Interviewer: What surface of the target does this binder cover?

Designer: A mostly helical face of a calcium-binding domain from Hexamita inflata, where a hydrophobic patch lies among charged side chains. The binder is an antibody Fv. Every structure and outcome here is computed, and however believable, none is measured.

Interviewer: The target sequence is: MPKYSIEQFENMFKEADVNKDHKISLPEIISYLLSKSMKVNEDRTKKYFAMFDKDQSQYLDIKEWVRLMEVLYGDE

The starting design is: VH: QVQLVQSGAEVKKPGASVKVSCKAFGYTFTDYEIHWVRQAPGQGLEWVGWIDPKNGLTNYAQKFQGRVTMTRDTSISTAYMELSRLRSDDTAVYYCARFDYLRARLDIWGQGTMVTVSS VL: DIQMTQSPSSVSASVGDRVTIACRASESVQRFLNWYQQRPGKAPQLLIYAAKRLQSGVPSRFSGSGSGTDFTLTINSLQPEDFATYYCQQGLPYPLTFGGGTKLEIK

Predicted structure:
């Protein structure tokens, strides 16, 4: 059973997207994760951020965020 | 019913181009990437590239850079793959497949289009 | 690029047998490993995604296991319709890569 649902990750995106522009940058991601007392490996987070940033915009949309979160915190 | 329907078989001479179509049914075309995968006779599966129908963004395998062009027409829910400067080792069945980005899977495949390149 | 290695390249088995097919990734793909079945003359069909999750409509005799670099597809009670070639494929972003395939022949 997965530890987090897709819906839970989507809700976290909406919470982290404080300016409601439907995208999130790497600094915003790290800040959000630290604010939730989650374990953060910055090099690993940066690597996968770059992998899921399909258009290299330096931002993730909600679907890309969910993929990132599943890699970082999803079930094995 | 969710499905992808591809254009019919093609026979081409070396140096020509081929354009294969892939029409989507039963789902919102712009919500999923379309990936192209080919299979030479008796061989395994080879990834060619993808197109995101929402915005037209593409990504091609390095082997096909400069010879492949992927496009789409969202008004008819159709993706296209064009391969130019054909040679005999391009003979293969070409599949389109829908990529479910959230679940990282190619969950719906077209029936395949045989492209034969012979002199 | 992440290379996917399947073994064996072919296997011959009888109806009712348990068959195991292995897939190894050259670097971790986490749980993002898919299995496809391709019957002769047909398009591939998704069997398993996220290493162990059955696609809708896939019989429960198919199962997947593993994470990271080592993965297994198991068919617990082989049926005549399972005669096919099986491919693993990693689902991390681009390029997507497939294993070389395993041809399953039914005696």
């Amino acid at each position: 059973m997965p530890k987090y649902s897709i819906e839970q990750f989507e809700n976290m995106f909406k919470e982290a997207d404080v300016n409601k522009d439907h995208k999130i940058s790497l600094p915003e991601i790290i800040s959000y994760l630290l604010s939730k007392s989650m374990k953060v490996n910055e090099d690993r987070t940066k690597k996968y951020f770059a992998m899921f940033d399909k258009d290299q915009s330096q931002y993730l949309d909600i679907k890309e965020w969910v993929r990132l979160m599943e890699v970082l915190y999803g079930d094995e | 019913q969710v499905q992808l329907v591809q254009s019919g078989a093609e026979v081409k001479k070396p140096g020509a181009s081929v354009k294969v179509s892939c029409k989507a049914f039963g789902y919102t075309f712009t919500d999923y990437e379309i990936h192209w995968v080919r299979q030479a006779p008796g061989q395994g599966l080879e990834w060619v590239g993808w197109i995101d129908p929402k915005n037209g963004l593409t990504n091609y395998a390095q082997k096909f850079q400069g010879r492949v062009t992927m496009t789409r027409d969202t008004s008819i829910s159709t993706a296209y793959m064009e391969l130019s400067r054909l040679r005999s080792d391009d003979t293969a069945v070409y599949y389109c497949a829908r990529f479910d980005y959230l679940r990282a899977r190619l969950d719906i495949w077209g029936q395949g289009t045989m492209v034969t390149v012979s002199s | 690029d992440i290379q996917m290695t399947q073994s064996p390249s072919s296997v011959s088995a009888s109806v009712g047998d348990r068959v195991t097919i292995a897939c190894r990734a050259s670097e971790s793909v986490q749980r993002f490993l898919n299995w496809y079945q391709q019957r002769p003359g047909k398009a591939p069909q998704l069997l398993i995604y996220a290493a162990k999750r059955l696609q809708s409509g896939v019989p429960s005799r198919f199962s997947g296991s593993g994470s990271g670099t080592d993965f297994t597809l198991t068919i617990n009670s082989l049926q005549p319709e399972d005669f096919a070639t099986y491919y693993c494929q990693q689902g991390l972003p681009y390029p997507l890569t497939f294993g070389g395939g395993t041809k399953l022949e039914i005696k």

How do they meet?

Designer: Numbering is sequential along each chain; binder residues carry VH or VL, and the rest are the target's. VH E33 and VH D52 form salt bridges with K54. VH Y101 lies against K54, K63, E64 and R67, while the VL loops reach Y48, M51, E70 and V71.

Interviewer: What does VH F99Y/L102V, in CDR-H3, do?

Designer: It ranks worse than the start, which remains the working design. VH F99 has no stable contact, while VH L102 rests on K63 and V66. The variant cannot be placed reliably, so the cost could come from the shorter valine, the added hydroxyl or both.

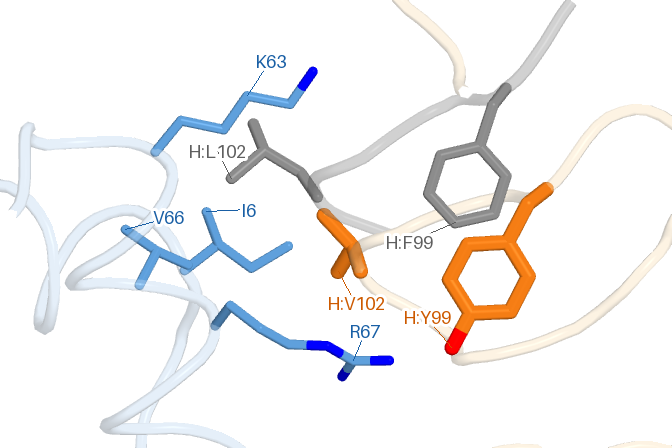
VH F99Y/L102V near I6, K63, V66 and R67, with old side chains gray, new ones orange and target residues blue. Throughout, dashed lines are the polar contacts of just the one model drawn; a bond that most other predictions lack is treated as absent in the text.

Interviewer: And VL L92W, in CDR-L3?

Designer: Predicted binding is far weaker. The leucine only grazes R67 and V71, and the tryptophan design has no trustworthy pose. The large ring may not fit there.

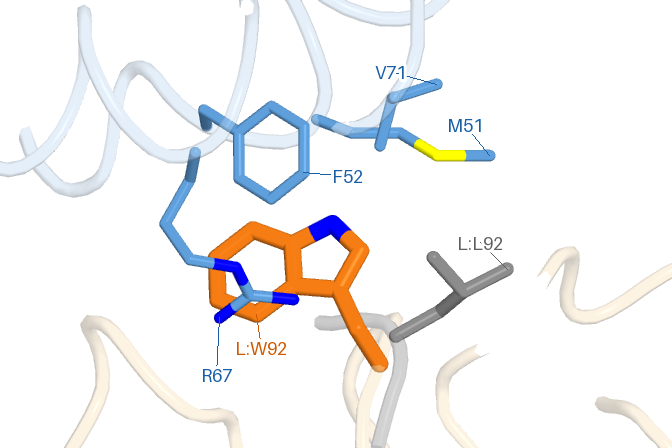
VL L92W laid onto the earlier design's pose, with M51, F52, R67 and V71.

Interviewer: How about VL Y94N, in the same loop?

Designer: That ranks better and becomes the working design. The tyrosine leans on K54, whereas asparagine makes no lasting contact. Elsewhere, VL L92 gains packing on M51, and VL R31 loses a hydrogen bond to the E70 backbone. The loop may settle differently, but the contacts don't clearly explain the gain.

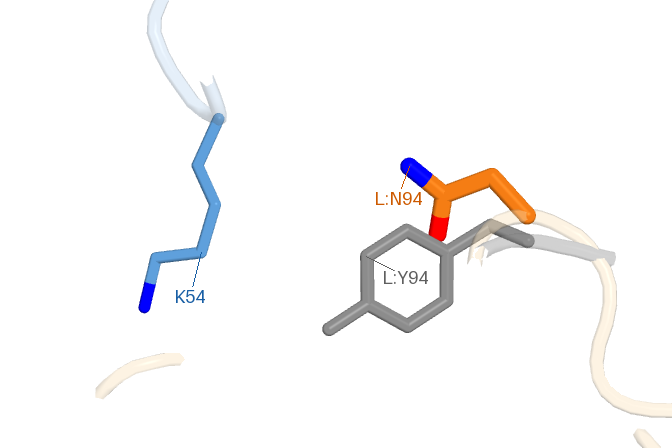
VL Y94N beside K54.

Interviewer: What comes of VL Q30I/P93G, across CDR-L1 and CDR-L3?

Designer: It is predicted to bind better, and both mutations carry forward. VL Q30 by now only skims R44, Y48, V71 and E76; isoleucine packs against Y48 and V71, a natural match for a nonpolar side chain. Glycine gives up the proline's contacts with M51 and F52, but VL L92 reaches Y48 and VL R31 regains its bond to the E70 backbone. Either mutation could be responsible.

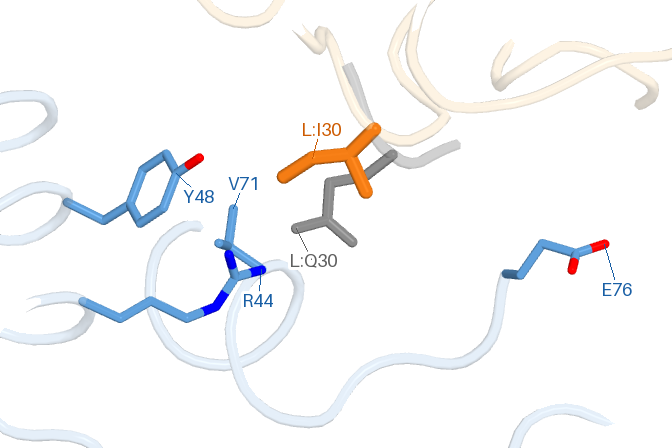
VL Q30I with R44, Y48, V71 and E76.

Interviewer: Back in CDR-H3, what about VH Y101Q/L102H?

Designer: It ranks lower, so neither is kept. Glutamine retains packing on K63 and R67 but loses the tyrosine's contacts with K54 and E64 and its backbone hydrogen bond to R67. Histidine keeps the leucine's I6 and V66 contacts but not K63. That thinner coverage seems to outweigh a salt bridge gained between VL R31 and E70.

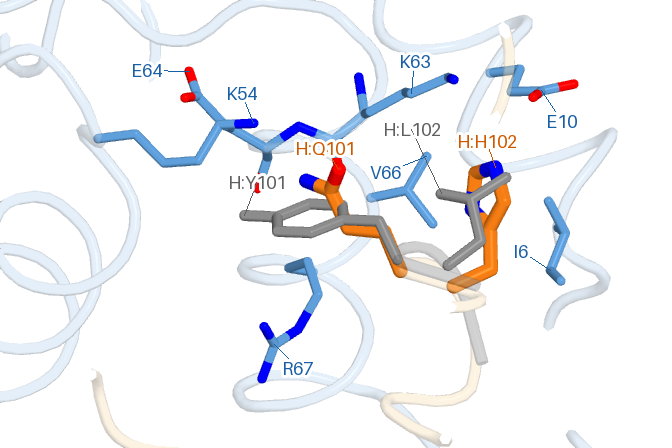
VH Y101Q/L102H among I6, K54, K63, E64, V66 and R67.

Interviewer: How does VH L102R with VL L92Y fare?

Designer: It ranks far worse. Both leucines occupy largely nonpolar sites, VH L102 on I6, K63 and V66, and VL L92 on Y48, M51 and F52. No dependable pose emerges, so repulsion between arginine and K63, or crowding by tyrosine, is only a guess.

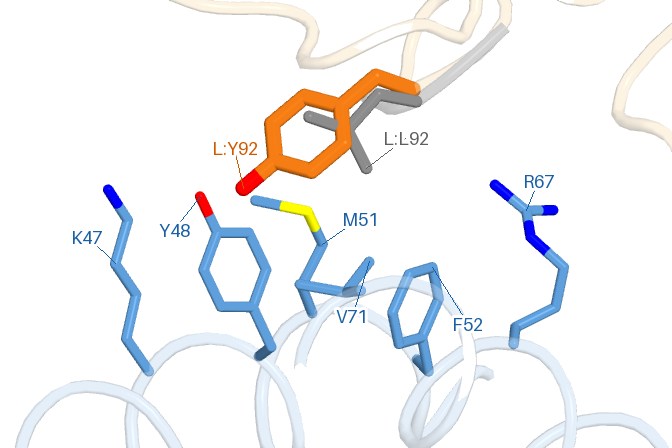
VL L92Y laid onto the earlier design's pose, with Y48, M51, F52, R67 and V71.

Interviewer: And VL L92P alone?

Designer: This design is predicted to bind far worse, and its placement is uncertain. Proline has less reach than leucine toward Y48, M51 and F52, and it constrains the backbone, which could distort CDR-L3.

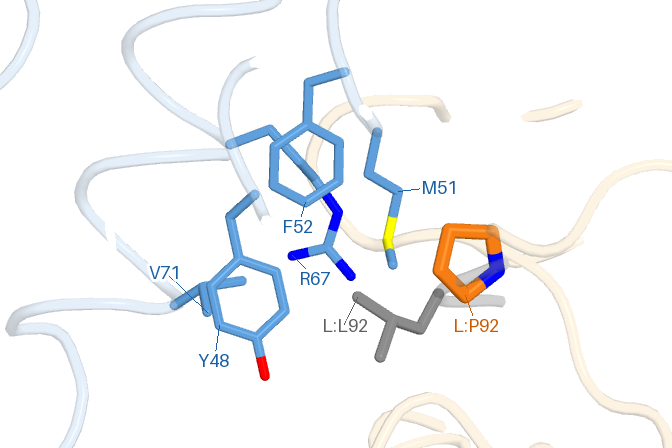
VL L92P near Y48, M51, F52, R67 and V71.

Interviewer: What happens with VH T28N, in CDR-H1, plus VL I30F?

Designer: The ranking is about the same, and the working design stands. Neither residue at VH 28 holds on to the target. Phenylalanine keeps the isoleucine's contacts with Y48 and V71 and adds R44, while VL F32 picks up R67. Those gains may be offset as VL R31 loses its E70 backbone bond and VL L92 leaves Y48.

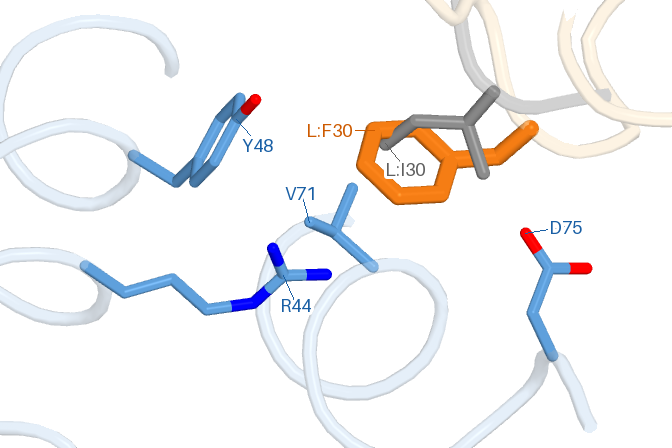
VL I30F with R44, Y48, V71 and D75.

Interviewer: What about VH L102I with VL N94Y?

Designer: Predicted binding is stronger, making this the working design. Isoleucine keeps I6 and K63 but lets go of V66, and the restored tyrosine just brushes K54, where asparagine has no steady partner. The gains lie elsewhere: VH Y101 hydrogen-bonds to the F52 backbone, the VL L92 backbone bonds to R67, and VL R31 forms a salt bridge with E70. The pair may seat the interface more snugly, though neither mutation can be credited alone.

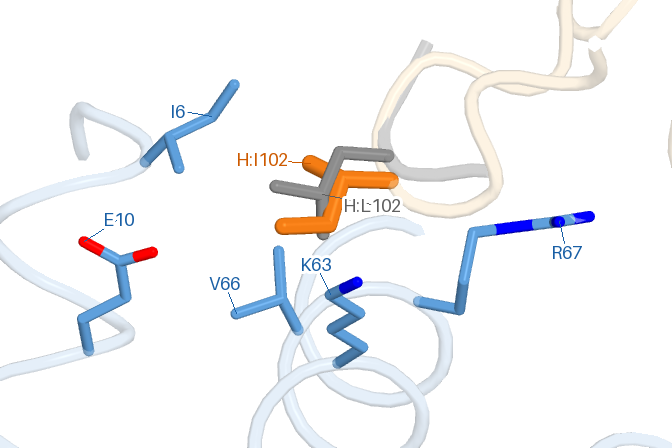
VH L102I among I6, E10, K63, V66 and R67.

Interviewer: And VL I30W/G91Y?

Designer: It ranks far lower. VL I30 sits on Y48 and V71, and the VL G91 backbone hydrogen-bonds to R67. A ring in place of glycine might obstruct that approach, but with two enlargements and no reliable pose, the cause stays open.

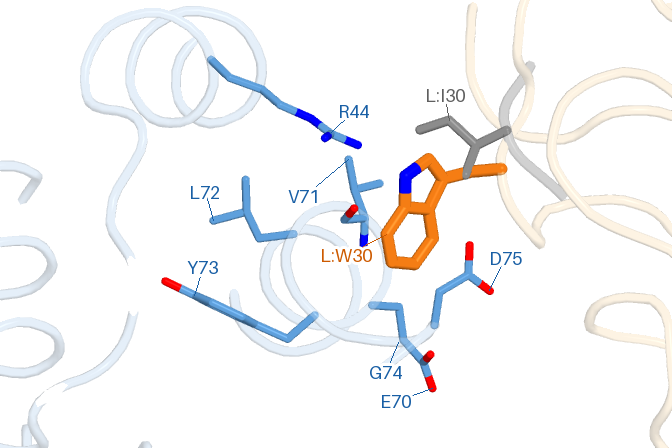
VL I30W with R44, E70, V71, G74 and D75.

Interviewer: In CDR-H2, what does VH D52E do?

Designer: Predicted binding is essentially unchanged, and the aspartate stays. Either acid forms the salt bridge with K54, which probably explains the tolerance. The longer glutamate also comes near the like-charged D61, and VH Y101 loses its bond to the F52 backbone, with no clear net cost.

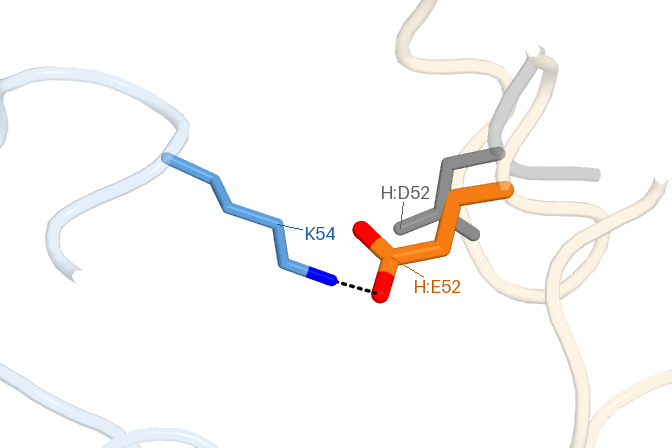
VH D52E beside K54.

Interviewer: How does VH Y101E with VL I30W turn out?

Designer: It is predicted to bind far worse. Glutamate keeps K63 and the backbone bond to R67 but loses the tyrosine's other contacts. Tryptophan adds M51 and F52 to the isoleucine's partners, and the binder shifts. Salt bridges appear from VH R103 to E10 and VL R31 to D75, but VH E33 and VH W50 lose K54, and VH D31 loses its backbone bond to K63. The new contacts apparently cannot replace that grip.

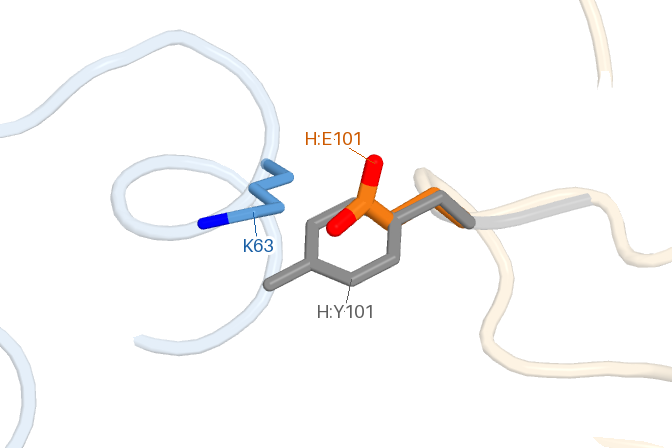
VH Y101E near K63, with the old binder laid onto the new pose.

Interviewer: What about VH L57F, in CDR-H2, with VL G91L?

Designer: That ranks far worse. VH L57 normally lies against K54 and D55, and the VL G91 backbone meets R67; the variant's contacts are too uncertain to read. Both designs that replace this glycine fall sharply, suggesting little room there, though each carries another mutation.

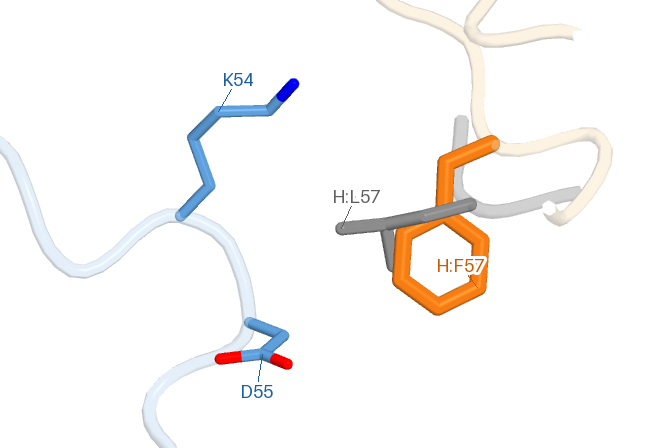
VH L57F beside K54 and D55.

Interviewer: And VH Y101F with VL F32R, in CDR-L1?

Designer: Predicted binding is much weaker. Phenylalanine preserves the tyrosine's packing but lacks the hydroxyl for the F52 backbone bond. At VL 32, packing on V71 gives way to a positive charge near R67. Neighbouring VL R31 touches E76 but loses its salt bridge and hydrogen bond to E70. Repulsion is a plausible cause, though the missing hydroxyl may matter too.

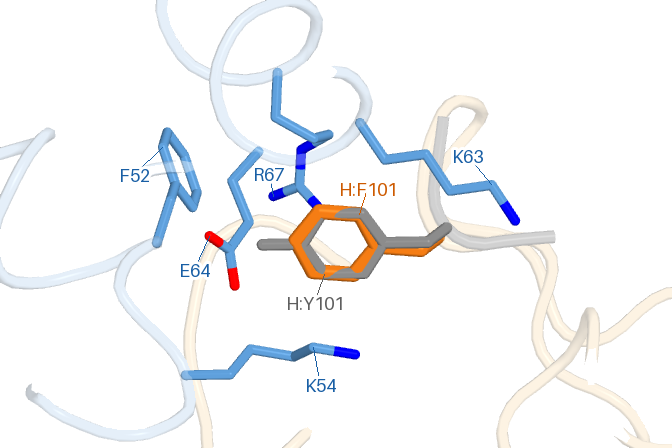
VH Y101F with F52, K54, K63, E64 and R67.

Interviewer: What does VL F32L do by itself?

Designer: It ranks far lower. Phenylalanine rests on V71, whereas leucine scarcely reaches V71 or R67. Since both are hydrophobic, the ring's size and flat shape seem to be what counts.

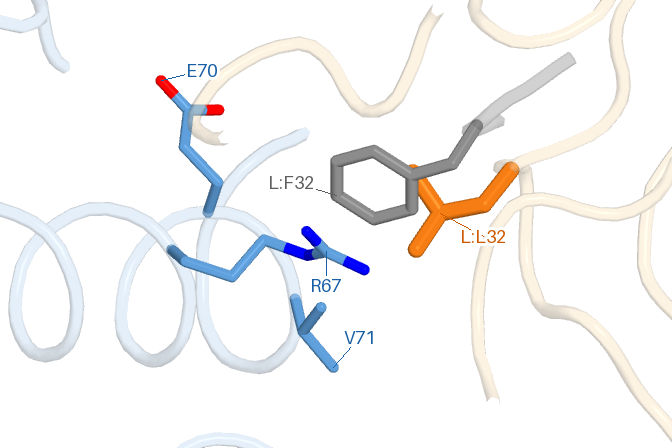
VL F32L near R67, E70 and V71.

Interviewer: How about VH F99Y with VL L92Y?

Designer: The pair is predicted to bind far worse, with no convincing pose. VH F99 only grazes R67, but VL L92 covers Y48, M51 and F52 and bonds to R67 through its backbone. Disturbing that leucine would fit the other results at VL 92, although VH F99Y may contribute.

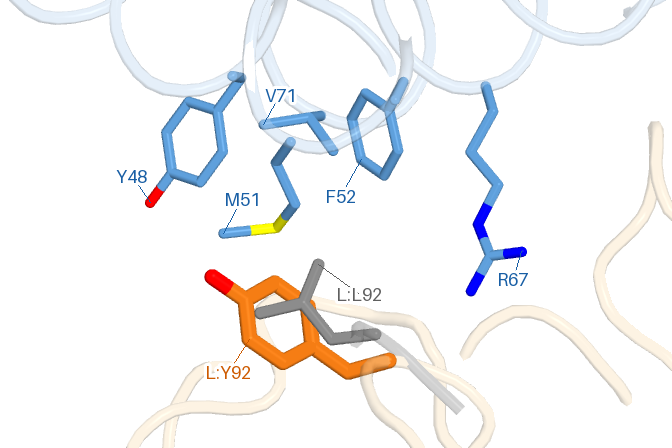
VL L92Y among Y48, M51, F52, R67 and V71.

Interviewer: And VH I102M/R103F, in CDR-H3?

Designer: It ranks far worse and is not kept. Methionine touches V66 in place of the isoleucine's I6 and K63, while phenylalanine packs against I6 as the arginine does. Lost branching or lost charge might matter, but these modest contact changes don't explain so large a drop.

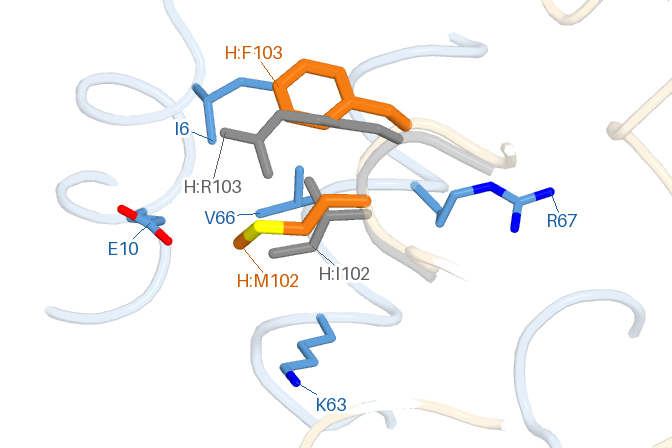
VH I102M/R103F with I6, E10, K63, V66 and R67.

Interviewer: Which design ranks highest overall?

Designer: The one carrying VH L102I and VL Q30I/P93G, with VL 94 back to tyrosine. It ranks far better than the start, and its predicted interface is moderately confident. Its sequence is: VH: QVQLVQSGAEVKKPGASVKVSCKAFGYTFTDYEIHWVRQAPGQGLEWVGWIDPKNGLTNYAQKFQGRVTMTRDTSISTAYMELSRLRSDDTAVYYCARFDYIRARLDIWGQGTMVTVSS VL: DIQMTQSPSSVSASVGDRVTIACRASESVIRFLNWYQQRPGKAPQLLIYAAKRLQSGVPSRFSGSGSGTDFTLTINSLQPEDFATYYCQQGLGYPLTFGGGTKLEIK

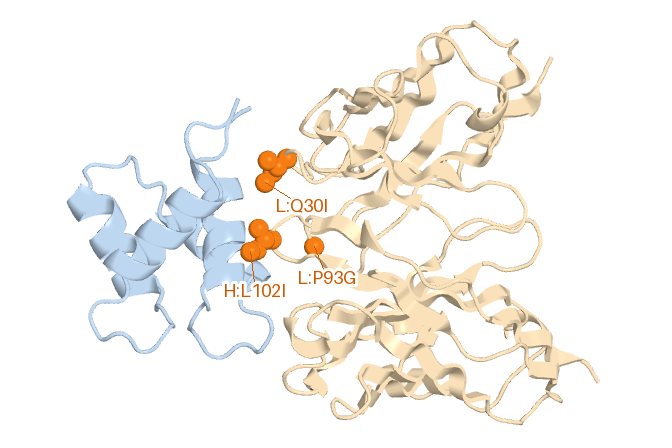
The whole final complex, with the target pale blue, the binder pale orange and side chains that differ from the start as orange spheres.

Interviewer: So what does this target want from a binder?

Designer: The predictions favor well-fitted nonpolar side chains over Y48, M51, F52 and V71. Single mutations make the clearest case for leucine at VL 92 and phenylalanine at VL 32. Isoleucine suits VL 30, where phenylalanine also seems tolerated. Paired mutations suggest tyrosine at VH 101, isoleucine at VH 102 against I6 and K63, and glycine at VL 91 and VL 93.

Around that core, the favored design pairs opposite charges: acids at VH 33 and VH 52 meet K54, with either length serving at VH 52, and VL R31 meets E70. The predictions argue against aromatics or proline at VL 92 and leucine at VL 32. More tentatively, they disfavor bulk at VL 91, positive charge beside R67, and trading the VH 101 ring for a flexible polar side chain.